Biochemist: Our target is the chi subunit of DNA polymerase III from Burkholderiales, or possibly one domain of it.

Its sequence is: MTEVEFHVNVPDRLQYACRLLRKASRKGFRVAVTGSPATLNELDRHLWRFEAEEFLPHVRVASAGVESSGQRRSPVWLVDEASLGVELAVLVNLGDQLASGFEGYRRLIEVVSDDDTERDAGRQRWKQYLARGYAPRKHEVAS

The starting minibinder, 63 residues long, is: MTLDEIAERIKEVARKVYGDTKTLKKLEDSLDIYLEEKDPEFREFIKEFAEEFLEELEEKAKQ

This is the structural model for those sequences.
């Protein structure tokens, strides 16, 4: 059953996601990231523009899937839908809603900013996980 | 250029962009992991990514 963990009070979700991806990659994990198209575009720019101080390959994956077996081995996938990256086992959700297909992952990290609207959306997702029988854990992020 | 040559160029340019030896070490270590890969299709992906990375880094160095 998917291990669900909420990282809350995150002041800059994109910076935090970059740090998570670098740390996960150093530990040998491959990570899929889902979110709105605008959010994934911004994360892509952050990963390219040296806010990630590591060489961290990534690929954007649309509904057609990855384009080559080389791309399939990328440590980071930015996925248009969560179901596209299940083989990576770890999902980071930067969206405001439950990521359809999250159940196929071993771990799910929910990233919730200190913004009131995002906190409200995060609380709704927490209730939805509980209602589905998950036991989400919370990690408070210091600003 | 070969992947190895691109990697050496990345390291050269990064020394001009980053002034911190800890940051440079992280970049070099992360890059060096991929230089050991033997799967030709994955190496080709890494080479293509490294070419784009170098272009972005060279542009940063001009600023």
């Amino acid at each position: 059953m998917t291990e669900v963990e909420f990282h809350v009070n995150v002041p800059d979700r994109l910076q935090y996601a970059c740090r998570l991806l670098r740390k996960a990659s150093r530990k040998g994990f491959r990570v899929a990231v889902t979110g709105s198209p605008a959010t994934l575009n911004e994360l892509d720019r952050h990963l390219w523009r040296f806010e990630a101080e590591e060489f961290l390959p990534h690929v954007r994956v649309a509904s057609a899937g990855v384009e080559s077996s080389g791309q399939r081995r990328s440590p980071v996938w930015l996925v248009d839908e969560a179901s596209l990256g299940v083989e990576l086992a770890v999902l980071v959700n930067l969206g405001d809603q439950l990521a359809s297909g999250f159940e196929g992952y071993r771990r799910l990290i929910e990233v919730v900013s200190d913004d009131d609207t995002e906190r409200d959306a995060g609380r709704q997702r927490w209730k939805q996980y509980l209602a589905r029988g998950y036991a989400p854990r919370k990690h408070e992020v210091a600003s | 250029m070969t992947l190895d040559e691109i990697a050496e160029r990345i390291k050269e340019v990064a020394r001009k962009v980053y002034g911190d030896t800890k940051t440079l070490k992280k970049l070099e270590d992360s890059l060096d992991i991929y230089l050991e890969e033997k799967d030709p299709e994955f190496r080709e992906f890494i080479k293509e990514f490294a070419e784009e990375f170098l272009e972005e880094l060279e542009e940063k160095a001009k600023q």

Where does it sit?

Structural biologist: Its second and third helices face a target loop containing E53, E54, F55 and P57, along with nearby W48 and the stretch from S69 to S74. All the structures and binding outcomes I describe are computed, not measured.

Biochemist: What does the binder mutation I46L do?

Structural biologist: I46, in helix 3, rests against target F55 and P57. The mutant is predicted to bind better and becomes the baseline, the design we build on. Leucine touches only P57, so extra contact doesn't explain the gain; it may simply suit the helix better.

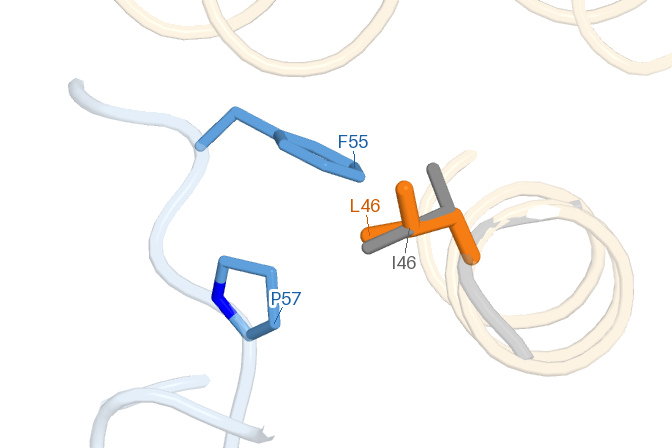
I46L beside target F55 and P57, with the old side chain gray, the new one orange and target residues blue. The close-ups each come from a single predicted structure, whose polar contacts are dashed; the discussion ignores those that don't recur across predictions.

Biochemist: And S30Q, in helix 2?

Structural biologist: S30 lies against target E54 and F55 and hydrogen-bonds to the F55 backbone. With glutamine, predicted binding is far worse. It only grazes target R26, E54 and F55, and the hydrogen bond disappears, suggesting that this close approach needs a short side chain.

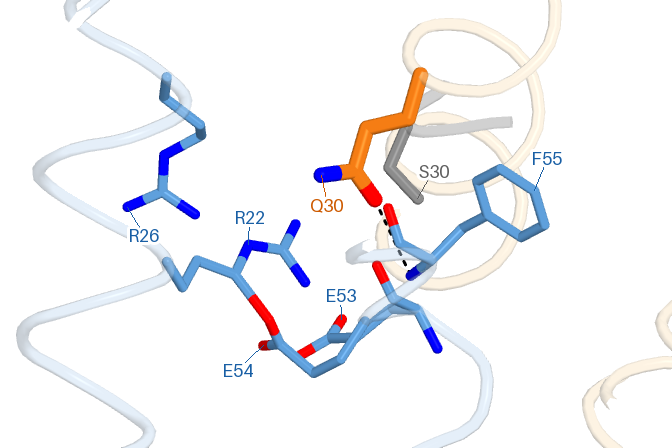
S30Q near target R26, E54 and F55.

Biochemist: What about F49L?

Structural biologist: Binder F49 spans target W48, F55, L56, P57 and H58. The mutant is predicted to bind about equally well, so the baseline stays. Leucine keeps W48, F55 and P57 while contacts shift elsewhere, so the aromatic ring seems dispensable.

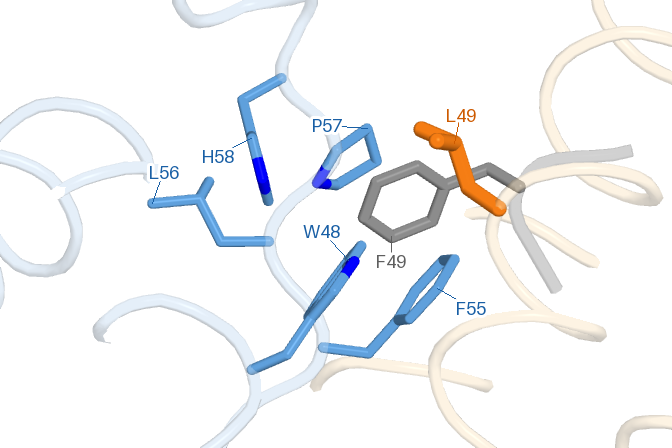
F49L with target W48, F55, L56, P57 and H58.

Biochemist: How does L46I+F53M fare?

Structural biologist: Binder L46 touches target P57, and binder F53 meets target W48, A52 and F55. This pair is predicted to bind much worse. Isoleucine regains F55, while methionine trades W48 for target E51. Undoing the earlier gain probably costs something, as may removing a ring from beside W48, but methionine's share isn't isolated.

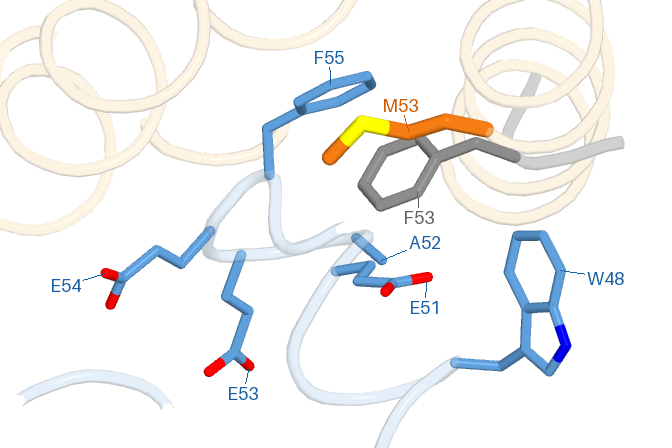
F53M among target W48, E51, A52 and F55.

Biochemist: What happens with L27R?

Structural biologist: L27, in helix 2, lies along target E53, E54 and F55. Arginine there is predicted to bind far worse. It keeps only E53, and binder S30 stops packing against F55. Despite the acidic neighbours, a positive charge apparently cannot replace leucine's nonpolar fit.

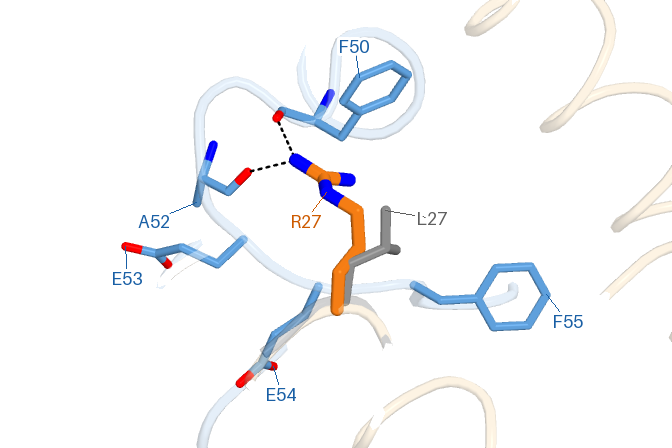
L27R beside target E53, E54 and F55.

Biochemist: And A50V?

Structural biologist: Binder A50 sits against target F55, and the mutant is predicted to bind much worse. Valine still touches F55; binder Y34 gains target P75 and binder L27 loses target E54. Those contacts don't clearly explain the drop, though a branched side chain might crowd the helices.

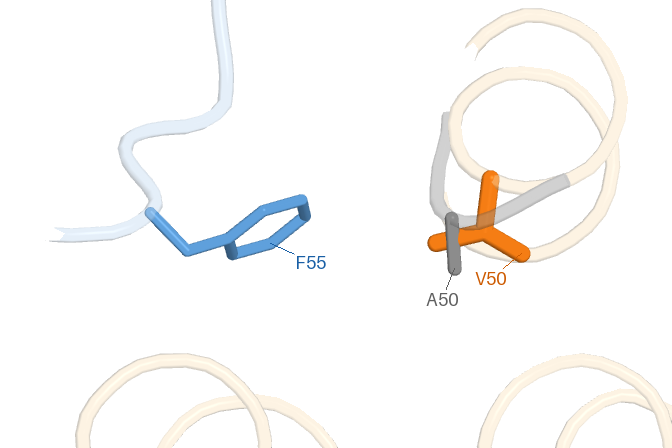
A50V next to target F55.

Biochemist: What does K26M+F42N do?

Structural biologist: Binder K26 just brushes target E53, while F42 leans on target R73. Predicted binding is far worse, and the mutant has no reliable placement on the target. Losing the charge, the ring or both could be responsible.

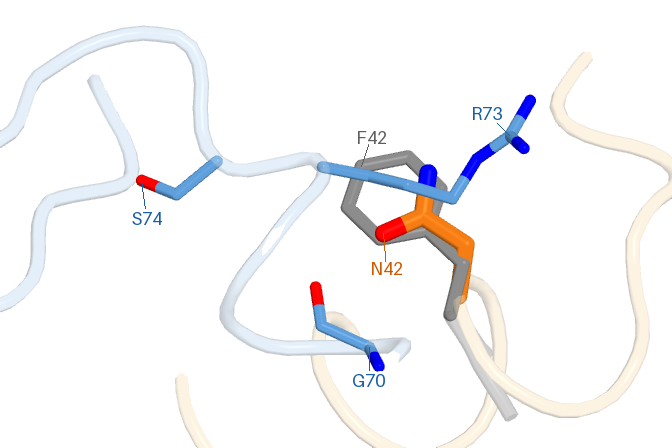
F42N with target G70, R73 and S74.

Biochemist: And F42M by itself?

Structural biologist: That replaces the same ring against target R73, and it is predicted to bind far worse too. Methionine reaches both G70 and R73, so the contacts offer no explanation. Perhaps a flat, rigid ring supports arginine better than a flexible chain does.

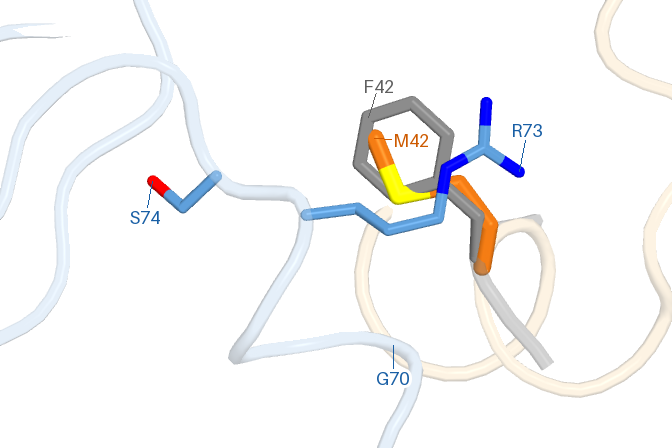
F42M near target G70, R73 and S74.

Biochemist: How about F49P?

Structural biologist: The baseline still has phenylalanine here in helix 3, covering target W48 and F55 through H58. The proline mutant is predicted to bind better, and P49 joins L46 in the baseline. It keeps W48, F55 and P57. Binder F42, L46 and E56 gain target G70, F55 and R49 respectively, while binder L27 and F45 lose some packing. Proline usually strains helices, but here it may let the helix settle differently.

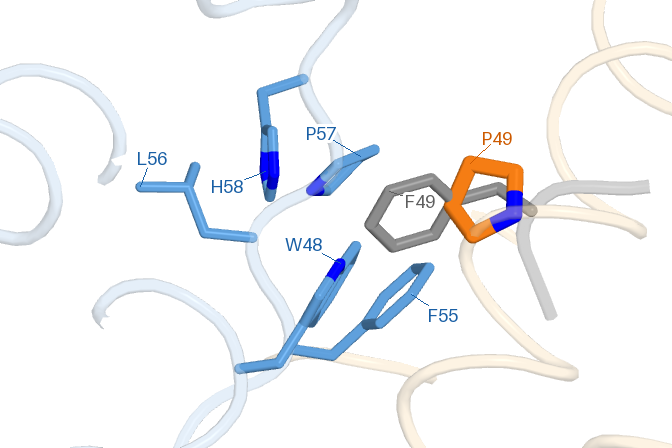
F49P with target W48, F55, P57 and H58.

Biochemist: What does K26I do on that baseline?

Structural biologist: Binder K26 now forms a salt bridge with target E53. Isoleucine makes predicted binding much worse. It only skims E53 and E54, and binder L27 loses its backbone hydrogen bond to E53, although binder E52 gains a hydrogen bond to target W48. Lysine's charge probably helps hold the acidic loop close.

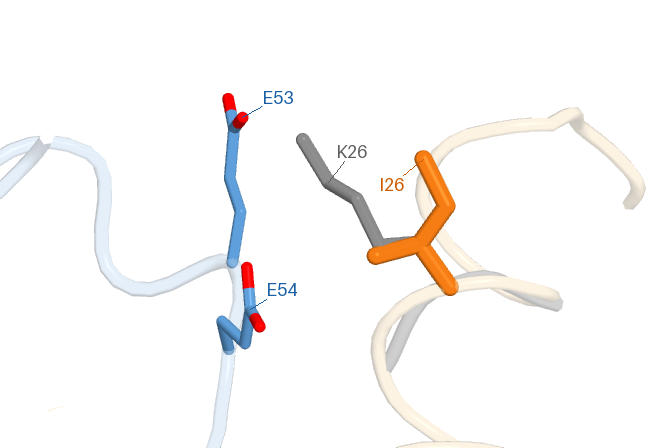
K26I beside target E53 and E54.

Biochemist: And F42M+E56K?

Structural biologist: F42 contacts target G70 and R73; binder E56 touches target W48 and forms a salt bridge with target R49. The pair is predicted to bind far worse, with no dependable bound arrangement. Lysine could repel R49, but F42M alone already hurts the earlier baseline, so E56K's role is uncertain.

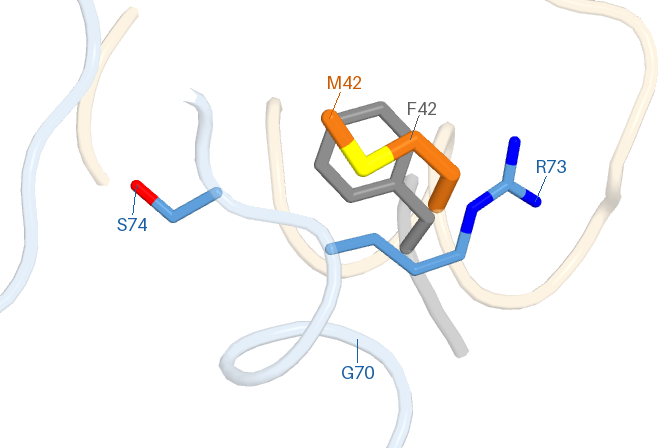
F42M alongside target G70, R73 and S74.

Biochemist: What about A50L+F53Y?

Structural biologist: Both binder residues touch target F55, and F53 also reaches target W48, A52 and E54. Together the mutations give far worse predicted binding, and the contacts can't be assigned with confidence. Crowding around F55 would fit with A50V, but neither mutation is isolated here.

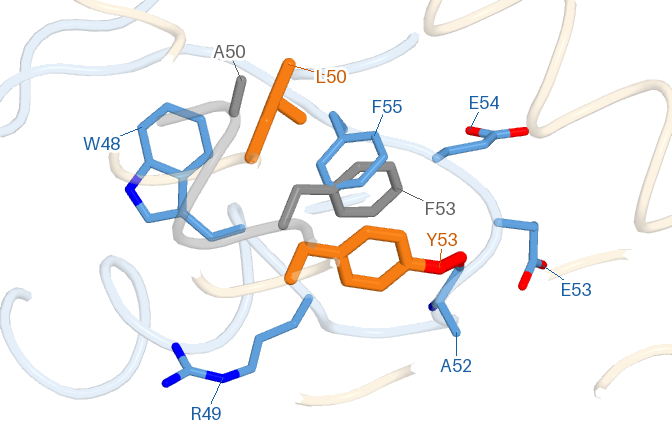
A50L+F53Y around target W48, A52, E54 and F55.

Biochemist: How does L46Y turn out?

Structural biologist: In this baseline, L46 nestles against target F55 and P57. The tyrosine mutant is predicted to bind much worse. It reaches target W48, P57 and H58 and hydrogen-bonds to S74 and the H58 backbone. However, target E53 loses its salt bridge to binder K26 and its backbone bond to binder L27. The larger ring may shift the binder away from those anchors.

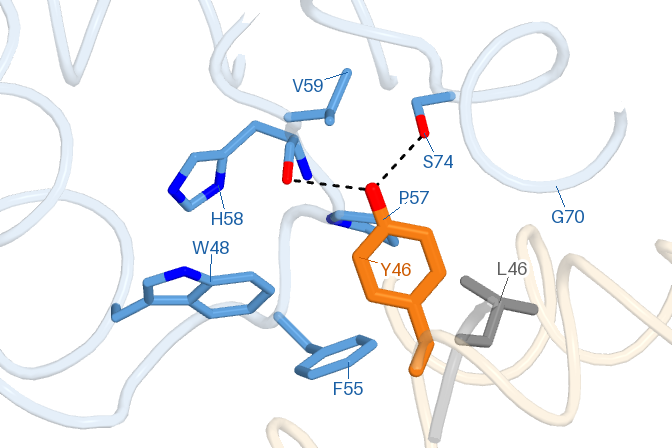
L46Y among target W48, P57, H58 and S74.

Biochemist: And F45L+K60E?

Structural biologist: Binder F45 fits against target V59, G70, Q71 and S74, and binder K60 touches target A52. This mutant is predicted to bind far worse, and its position is unresolved. Leucine might underfill that patch, or glutamate might repel the acidic loop; the two can't be separated.

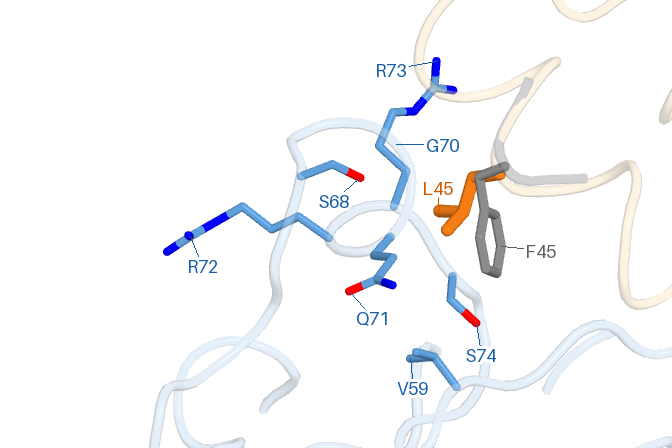
F45L laid onto the earlier design's pose, near target V59, G70, Q71 and S74.

Biochemist: What does E41D+P49Q do?

Structural biologist: Binder E41 hardly reaches target S68, S69 and G70, while P49 contacts target W48, F55 and P57. The pair is predicted to bind better, and both enter the baseline. Aspartate hydrogen-bonds to S69; glutamine keeps proline's partners and adds a hydrogen bond to the target's H58 backbone. Among other shifts, binder E52 bonds to W48 and binder D39 loses its salt bridge with target R73. The new hydrogen bonds plausibly help, though neither mutation can take sole credit.

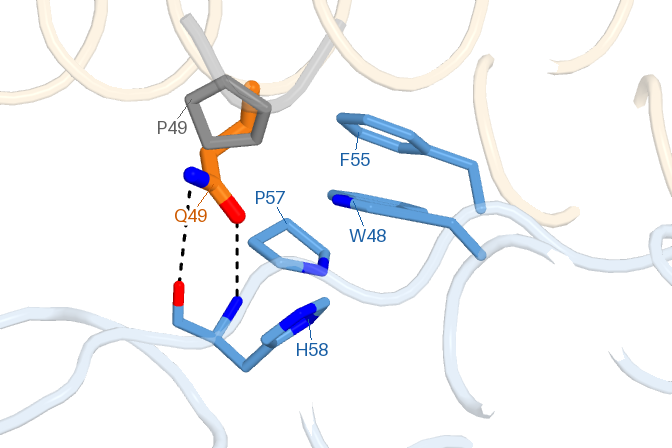
P49Q with target W48, F55, P57 and H58.

Biochemist: How about Y18W+Y34M?

Structural biologist: Y18, in a binder loop, hydrogen-bonds to the target's A52 backbone and touches E53. Binder Y34 covers target F55 and P57. Predicted binding is much worse. Tryptophan touches A52 without the hydrogen bond, methionine keeps only F55, and packing shifts along helix 2. Either tyrosine could matter.

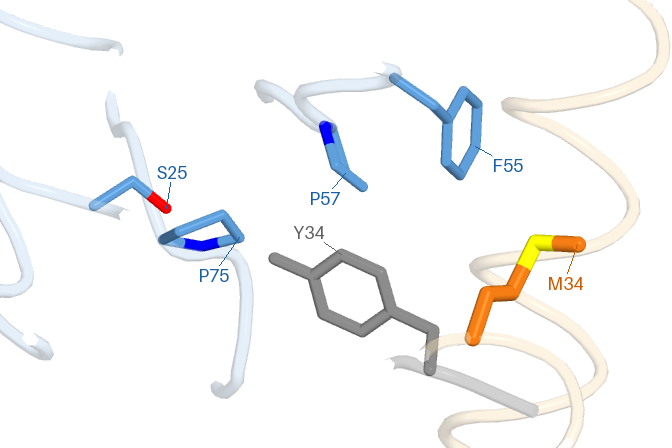
Y34M near target F55 and P57.

Biochemist: Which design comes out best overall?

Structural biologist: The one carrying E41D+I46L+F49Q, which is predicted to bind far better than the start, with a confidently modelled interface.

Its sequence is: MTLDEIAERIKEVARKVYGDTKTLKKLEDSLDIYLEEKDPDFREFLKEQAEEFLEELEEKAKQ

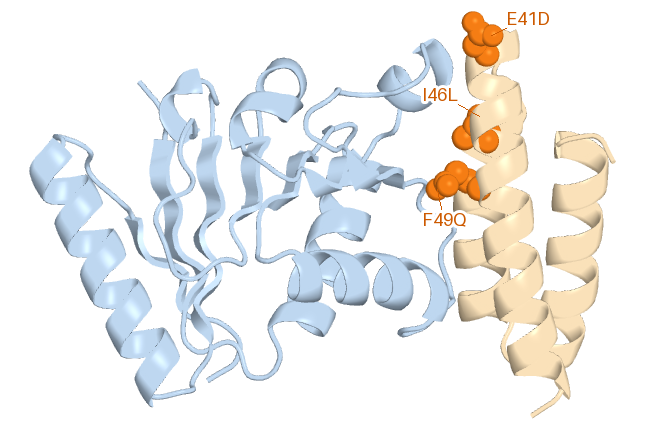
The final complex, with the target pale blue, the binder pale orange and side chains that differ from the start as orange spheres.

Biochemist: So what does this target want from a binder?

Structural biologist: The predictions favor a snug, mostly nonpolar surround for target F55 and P57, built from binder L31, Y34, L46, a small A50 and F53. Along the acidic loop, they favor binder K26 for its charge, L27 for its fit and a short S30 for its hydrogen bond to the target backbone. Around target G70 to S74, they favor the ring of binder F42, and possibly F45.

Binder position 49 needs no ring, and the best combination pairs glutamine there with aspartate at 41, both making hydrogen bonds. Binder Y18 and E56 look worth keeping, though that evidence comes only from paired mutations. The predictions argue against extra bulk at binder positions 30, 46 and 50, arginine at 27, and removing the charge at 26 or the ring at 42.